The target is the YokE-like PH domain-containing protein of Alkalihalobacillus trypoxylicola, possibly a single domain of it.

Target sequence: MLPIVKQKCVEIRQEIHWTEKRIIESSFHIILDKKQLLIKDEKIPISKILDISYRIDQKQSSIGYLYLHTIHGVRTFHIREDPTYFIEIFKKIRSETEQYG

Starting antibody Fv, numbered sequentially along each chain: VH: QVQLVESGPGLVQPSQSLSITCTVSGFSLTRYDLHWVRQSPGKGLEWLGVILSEDLTFYNAAFISRLSITKDNSKSQVFFKMNSLQPNDTAVYYCDRENNPLHALDYWGQGTLVTVSA VL: DVLMTQSPLSLPVSLGDQASISCRSSQTFLKNVAPLLLEWYLQKPGQSPKLLIYKVSNRFYGVPDRFSGSGSGTDFTLKISRVEAEDLGVYYCFQSLVSNSTFGGGTKLEIK

The two are predicted to dock like this:
């Protein structure tokens, strides 16, 4: 496996302690190579990915959404970083594969 | 406020293992990826590997058989271990933070010199 | 692996000169795909390297506008429009992939 690009995603969870509420943010990546996406320990072949789309919320939160459209349904991820470079690379990998067959 | 500090043994005998601890402050290891880089007079700067915020690791192929990077998020520490050191592993070892939007190494530690005796 | 070749190895200049440093990769990573994530670092004597340029041409925070980066494909250039004494040191290019990142061999900028 030779990973090409990564898209950082965020996870938001709420911890409730005796008298206080905390918001905990951590991150992980969707990692792309020529054949598959790697999401933590899960591998998804590119052949099973129909499209990757996103929505940036212009509100104060600055948290956007990345949508992975698979043959088994849509996977949704939270993002803070612009995914257009990542999506562009995905599309170019798909296009290169289709060019030859 | 962002700071990275490498702590290593200084001198290592041939064939022994090297352990270096990178202690970070001003940011969380659950949100930032950390790289290791070394610098030697003969080879210049060499990228060694990365540990991602979710604990995934990737290593330079020349080092993958003898290198392990781990971390403890609660202690804000990243651990570098390299086995089977030889004299040409003498170098200054750095830990570096990757800036999230830039994908570039925006903060470097001061480095720790590791000498492998001949 | 992608090899990054810098030239020249040493670049003697007078203060106020323009300087140009070249970095060439041994291959384009993907056919017709966007360029490598390419960065430039300066290491002044006795210091750790510091980021100057990211994503080929973007200056990092606090980097003077006399520094500019350019390039595409396999050929990349760092230019300094008017060299100052504080610019002396060794310049490294760096390409990054998730699992395979490579520094150039370095270019020493020094006073002739």

All structures and binding outcomes here are computed predictions, and none has been measured experimentally.

The first candidate carries heavy-chain R31E and light-chain F29D, and the prediction, in a word, is better. Heavy-chain Arg31 forms a salt bridge with target Glu25 but lies near the like-charged Arg80, whereas the glutamate hydrogen-bonds through its backbone to target Lys8. Light-chain position 29 trades packing on target Leu2 and Ile4 for a salt bridge with Lys34. Improved charge matching may explain the gain, and the pair becomes the baseline.

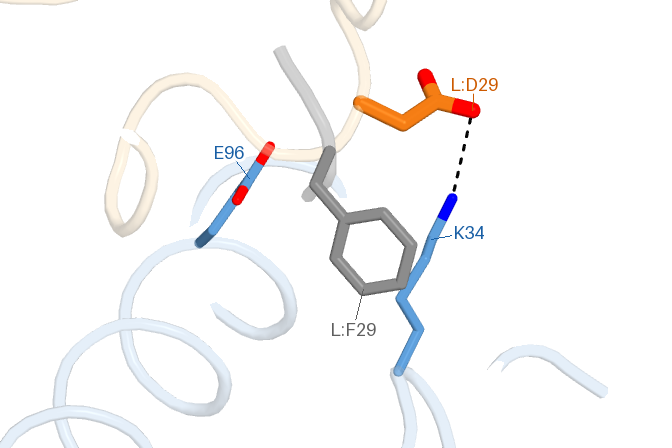
Light-chain F29D near target Lys34 and Glu96, with the old side chain overlaid in gray, the new one in orange and target residues in blue. Throughout, dashed lines are the polar contacts of just the one model drawn; some don't hold up in repeat predictions, and the text doesn't count them.

With heavy-chain E54K and light-chain L30H, the predicted hold on the target loosens sharply. No reliable pose emerges, and the baseline stands. Heavy-chain Glu54 packs on target Phe28 and His29 and hydrogen-bonds to the histidine, an arrangement that a charge reversal could upset. Histidine might also be a poor substitute for light-chain Leu30 against target Lys34.

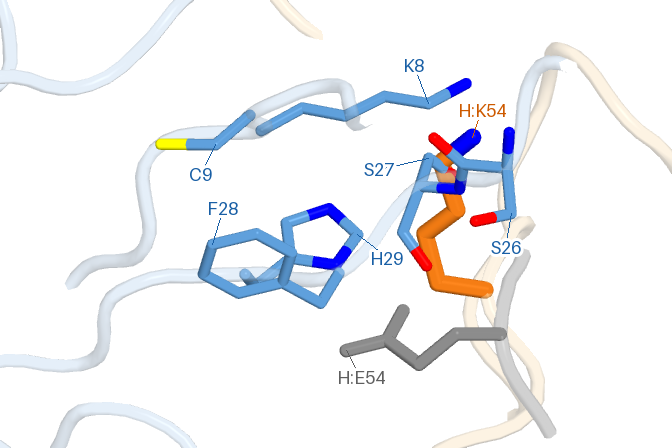
Heavy-chain E54K overlaid on the baseline pose near target Ser27, Phe28 and His29.

The next candidate combines heavy-chain F58D and H103V with light-chain V33Y and N100W. Predicted affinity is much worse, with no dependable placement of the binder, and all are dropped. In the baseline, heavy-chain Phe58 rests on target Pro3 and Ile31, and heavy-chain His103 on target Tyr85. Light-chain Val33 meets target Ile89 and Lys92, and light-chain Asn100 meets target Leu2. A charge on a nonpolar patch and crowding by large rings are both plausible causes.

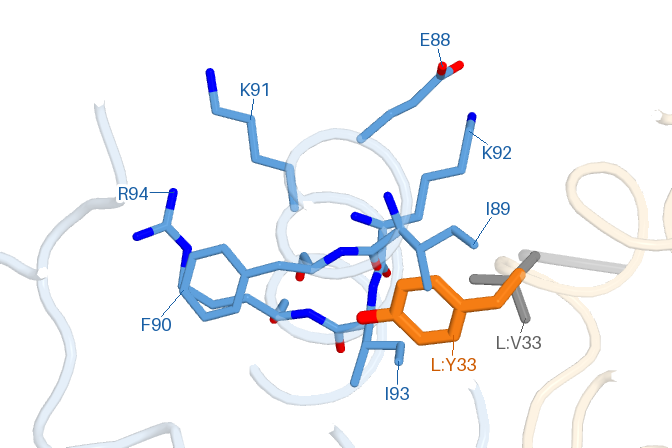
Light-chain V33Y overlaid on the baseline pose near target Ile89, Lys92 and Ile93.

Summed up briefly, heavy-chain S53E with light-chain V98A is predicted to be far worse. Light-chain Val98 lies along the target from Pro3 to Lys6, with backbone hydrogen bonds to Pro3 and Ile4, while alanine only grazes Leu2. Heavy-chain Glu53 gains a salt bridge with target Lys8, although heavy-chain Leu52 leaves target His29. Losing the valine anchor probably outweighs the new charge pair, and neither swap is kept.

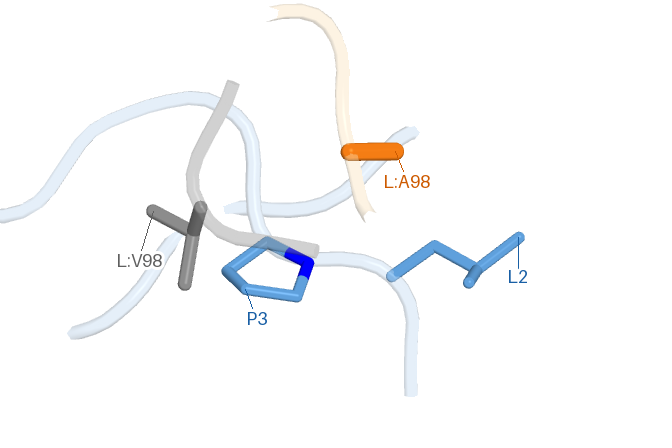
Light-chain V98A beside target Leu2 and Pro3, with the old binder overlaid on the new pose.

With light-chain V98L and S99L, the modelled grip weakens, so the baseline remains. Leucine at 98 reaches target Ile31 but gives up Val5 and the backbone bond to Pro3, while leucine at 99 adds packing on target Leu2. Light-chain Leu37 and Leu97 both lose target Ile4, which suggests that the added bulk displaces neighboring side chains.

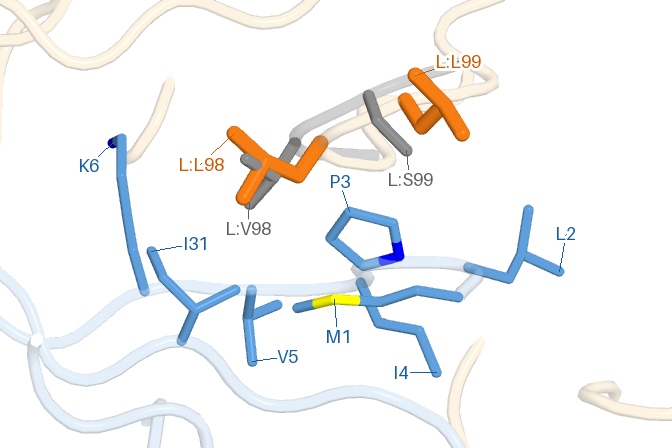
Light-chain V98L and S99L with target Met1 through Lys6 and Ile31.

Heavy-chain E54D and light-chain L97R come next. Predicted affinity improves, and both enter the baseline. The shorter acid retains the glutamate's contacts with target Phe28 and His29. The arginine still packs on target Ile4 and replaces packing on Leu2 with a hydrogen bond to its backbone, a dual role suited to a long side chain with a polar tip. Light-chain Leu30 and Lys31 also gain backbone bonds to target Glu96, and heavy-chain Ser53 switches from target Ser27 to Lys8.

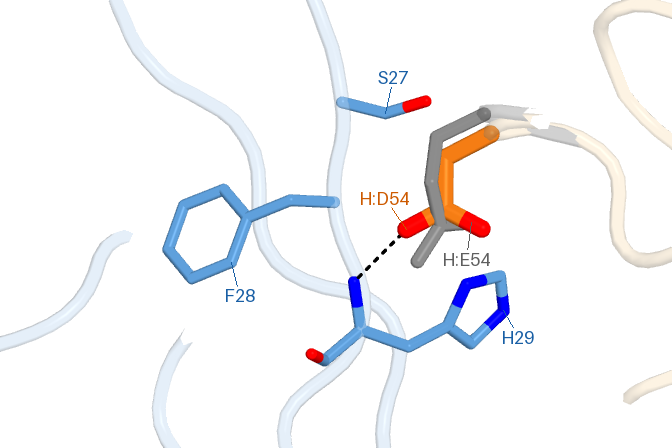
Heavy-chain E54D beside target Ser27, Phe28 and His29.

For light-chain V56G and N100Q, the one-word prediction is better, and both are carried forward. Position 56 has no persistent target contact before or after, and the glutamine only brushes target Leu2, on which the asparagine packs. Light-chain Ser99 exchanges packing on target Pro3 for a further hydrogen bond to its backbone, and light-chain Asp29 settles against target Lys34. The swapped residues' own contacts do not explain the gain.

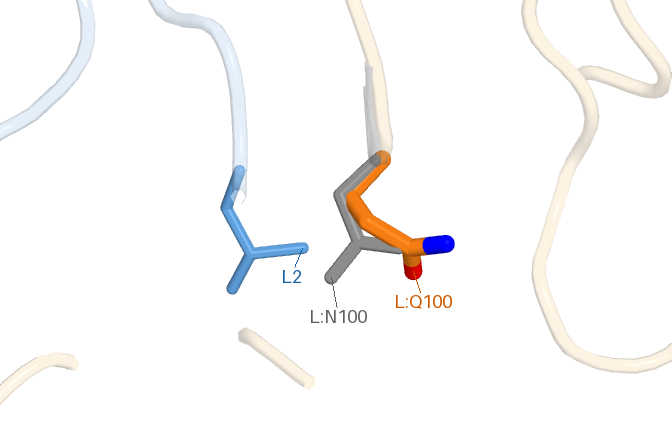
Light-chain N100Q beside target Leu2.

With heavy-chain L34V and P101K plus light-chain N32S and S96L, the computed hold tightens, giving a new baseline. Of the new residues, only light-chain Ser32 touches the target consistently. The asparagine it replaces bonds to the backbone of target Lys92, whereas serine keeps the packing on Lys92 and hydrogen-bonds to Glu96 through both backbone and side chain. A small hydroxyl suits that carboxylate, but the other swaps could contribute indirectly.

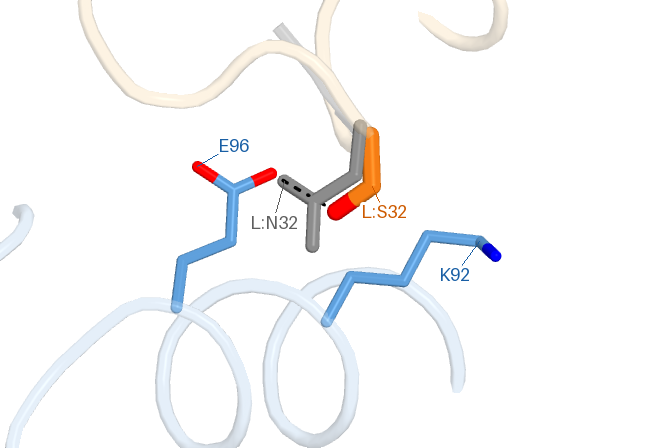
Light-chain N32S beside target Lys92 and Glu96.

Another candidate introduces light-chain V33I and S99G. Predicted affinity is roughly maintained, and the baseline is unchanged. Isoleucine keeps the valine's contacts with target Ile89, Lys92 and Ile93 and extends to Ile4. Glycine preserves the backbone pairing with target Pro3 but lacks the serine's hydroxyl bond, and light-chain Arg97 loses target Leu2 and Ile4. These gains and losses may cancel.

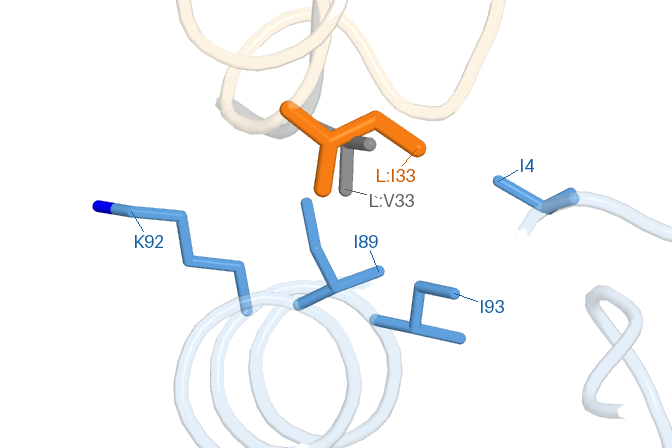
Light-chain V33I among target Ile4, Ile89, Lys92 and Ile93.

In short, heavy-chain D54E with light-chain R97P is predicted to be much worse, and neither is retained. Glutamate makes the same target contacts as aspartate and is present in earlier baselines, so suspicion falls mainly on proline. It still packs on target Ile4 but cannot donate a hydrogen bond to Leu2, and may constrain the loop beside light-chain Val98. Heavy-chain Thr30 and Ser53 also lose their bonds to target Lys8.

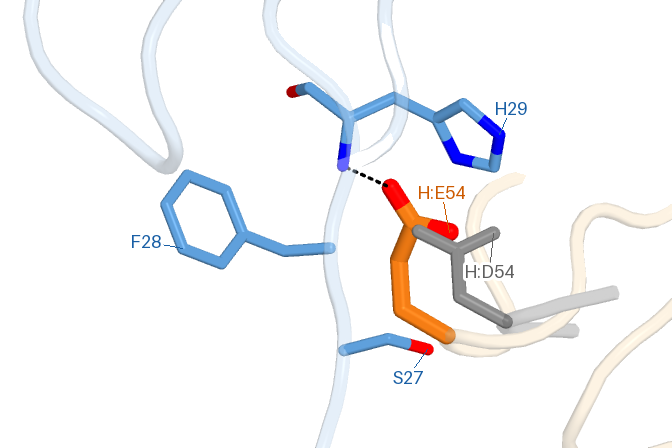
Heavy-chain D54E beside target Ser27, Phe28 and His29.

With heavy-chain D33N and H103A, the predicted hold slackens greatly. The binder has no credible pose, and the baseline stays. Asparagine cannot reproduce the salt bridge from heavy-chain Asp33 to target Lys6, and alanine lacks the ring that heavy-chain His103 sets against target Tyr85. Either loss could be responsible.

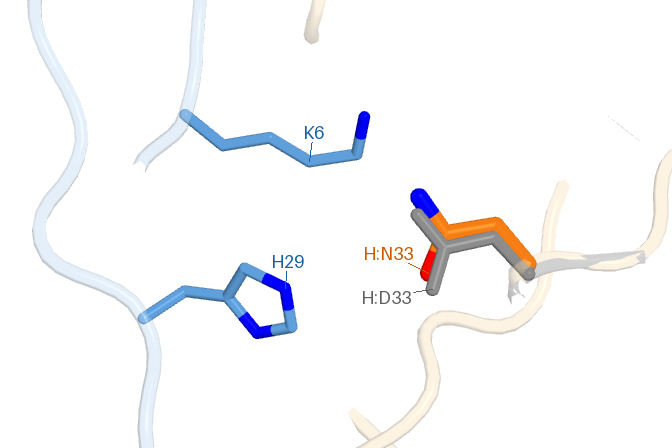
Heavy-chain D33N overlaid on the baseline pose near target Lys6 and His29.

Heavy-chain S53V is then paired with light-chain S32A. Predicted affinity worsens, and the pair is set aside. The valine packs on target Lys8 and His29 in place of a hydrogen bond to Lys8, while the alanine keeps target Lys92 but loses Glu96. Both swaps remove a hydroxyl facing a charged residue, and nonpolar packing apparently does not compensate.

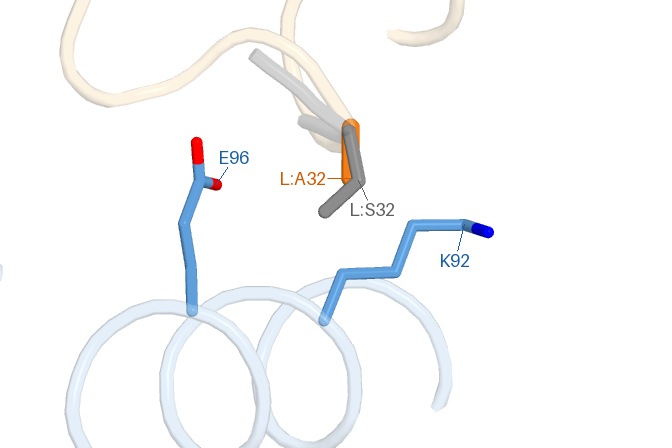
Light-chain S32A beside target Lys92 and Glu96.

The computed verdict on heavy-chain L52I with light-chain D29G is far worse, leaving the baseline in place. Isoleucine packs on target Lys6 and His29 as leucine does, although adjacent heavy-chain Ser53 loses its bond to target Lys8. Glycine abandons the salt bridge with target Lys34 and scarcely reaches Glu96. That lost charge pair, perhaps with added loop flexibility, is the likelier cause.

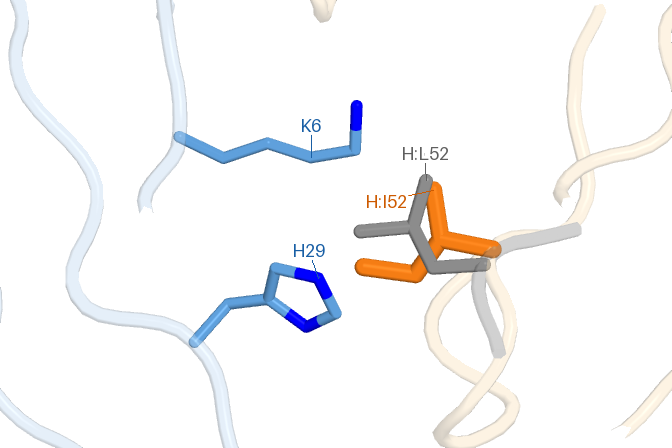
Heavy-chain L52I beside target Lys6 and His29.

With heavy-chain N100D and light-chain L30F, the modelled grip loosens, and neither swap is adopted. Heavy-chain Asn100 hydrogen-bonds to target Glu81, whereas aspartate gains a salt bridge with target Lys8 but sits close to the like-charged Glu81. Heavy-chain Thr30 and Ser53 lose their bonds to that lysine. The phenylalanine keeps the leucine's contacts with target Lys34, Ile93 and Glu96, so repulsion at the aspartate seems the more probable cost.

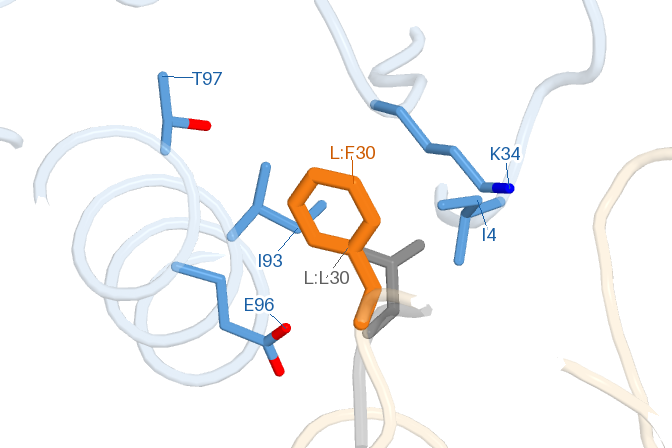
Light-chain L30F near target Lys34, Ile93 and Glu96.

A further candidate brings together heavy-chain N100K and light-chain S32P, L37V and R97Y. Predicted affinity falls steeply, no trustworthy pose is found, and the baseline is retained. The lysine would lie near target Lys8 as well as Glu81, and proline removes the groups through which light-chain Ser32 can donate hydrogen bonds to target Glu96. The other swaps reshape side chains that pack on target Ile4. Their separate effects cannot be resolved.

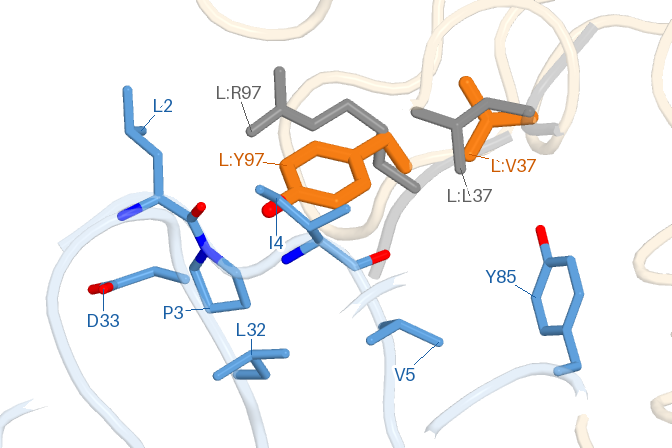
Light-chain R97Y and L37V overlaid on the baseline pose near target Leu2, Pro3, Ile4 and Tyr85.

The best design overall carries heavy-chain R31E, L34V, E54D and P101K, and light-chain F29D, N32S, V56G, S96L, L97R and N100Q. It is predicted to bind far better than the starting antibody, with a confidently modelled interface.

Final sequence: VH: QVQLVESGPGLVQPSQSLSITCTVSGFSLTEYDVHWVRQSPGKGLEWLGVILSDDLTFYNAAFISRLSITKDNSKSQVFFKMNSLQPNDTAVYYCDRENNKLHALDYWGQGTLVTVSA VL: DVLMTQSPLSLPVSLGDQASISCRSSQTDLKSVAPLLLEWYLQKPGQSPKLLIYKGSNRFYGVPDRFSGSGSGTDFTLKISRVEAEDLGVYYCFQLRVSQSTFGGGTKLEIK

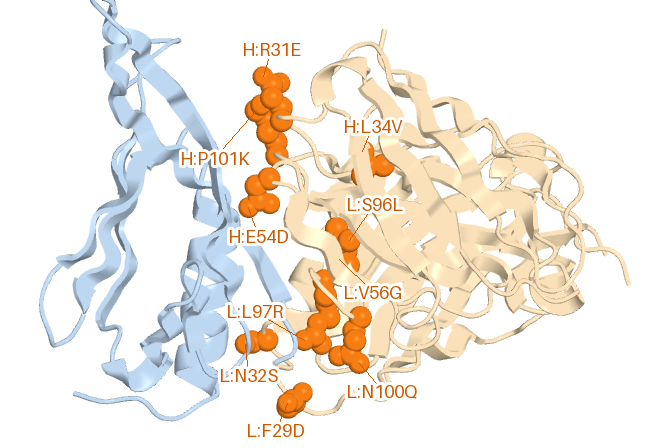
The final complex, with the target in pale blue, the binder in pale orange and side chains that differ from the start as orange spheres.

Because every candidate combines swaps, preferences at individual positions remain inferences. Along the target's N-terminal stretch, the predictions favor a compact valine at light-chain 98, backbone pairing from light-chain 98 and 99 to target Ile4 and Pro3, and arginine at light-chain 97. Against the target helix, they favor a branched aliphatic residue at light-chain 33, leucine at light-chain 30 and serine at light-chain 32 for target Glu96. The best design also keeps rings at heavy-chain 58, against target Pro3 and Ile31, and heavy-chain 103, against target Tyr85.

The favored polar pattern places acids at heavy-chain 33 and 98 for target Lys6, at heavy-chain 54 for target His29 and at light-chain 29 for target Lys34. Neutral hydrogen-bonding residues suit heavy-chain 53, facing target Lys8, and heavy-chain 100, near both target Lys8 and Glu81. The predictions argue against removing the acids at heavy-chain 33 and 54 or light-chain 29, charging heavy-chain 53 or 100, shrinking or enlarging light-chain Val98, and placing proline at light-chain 32 or 97.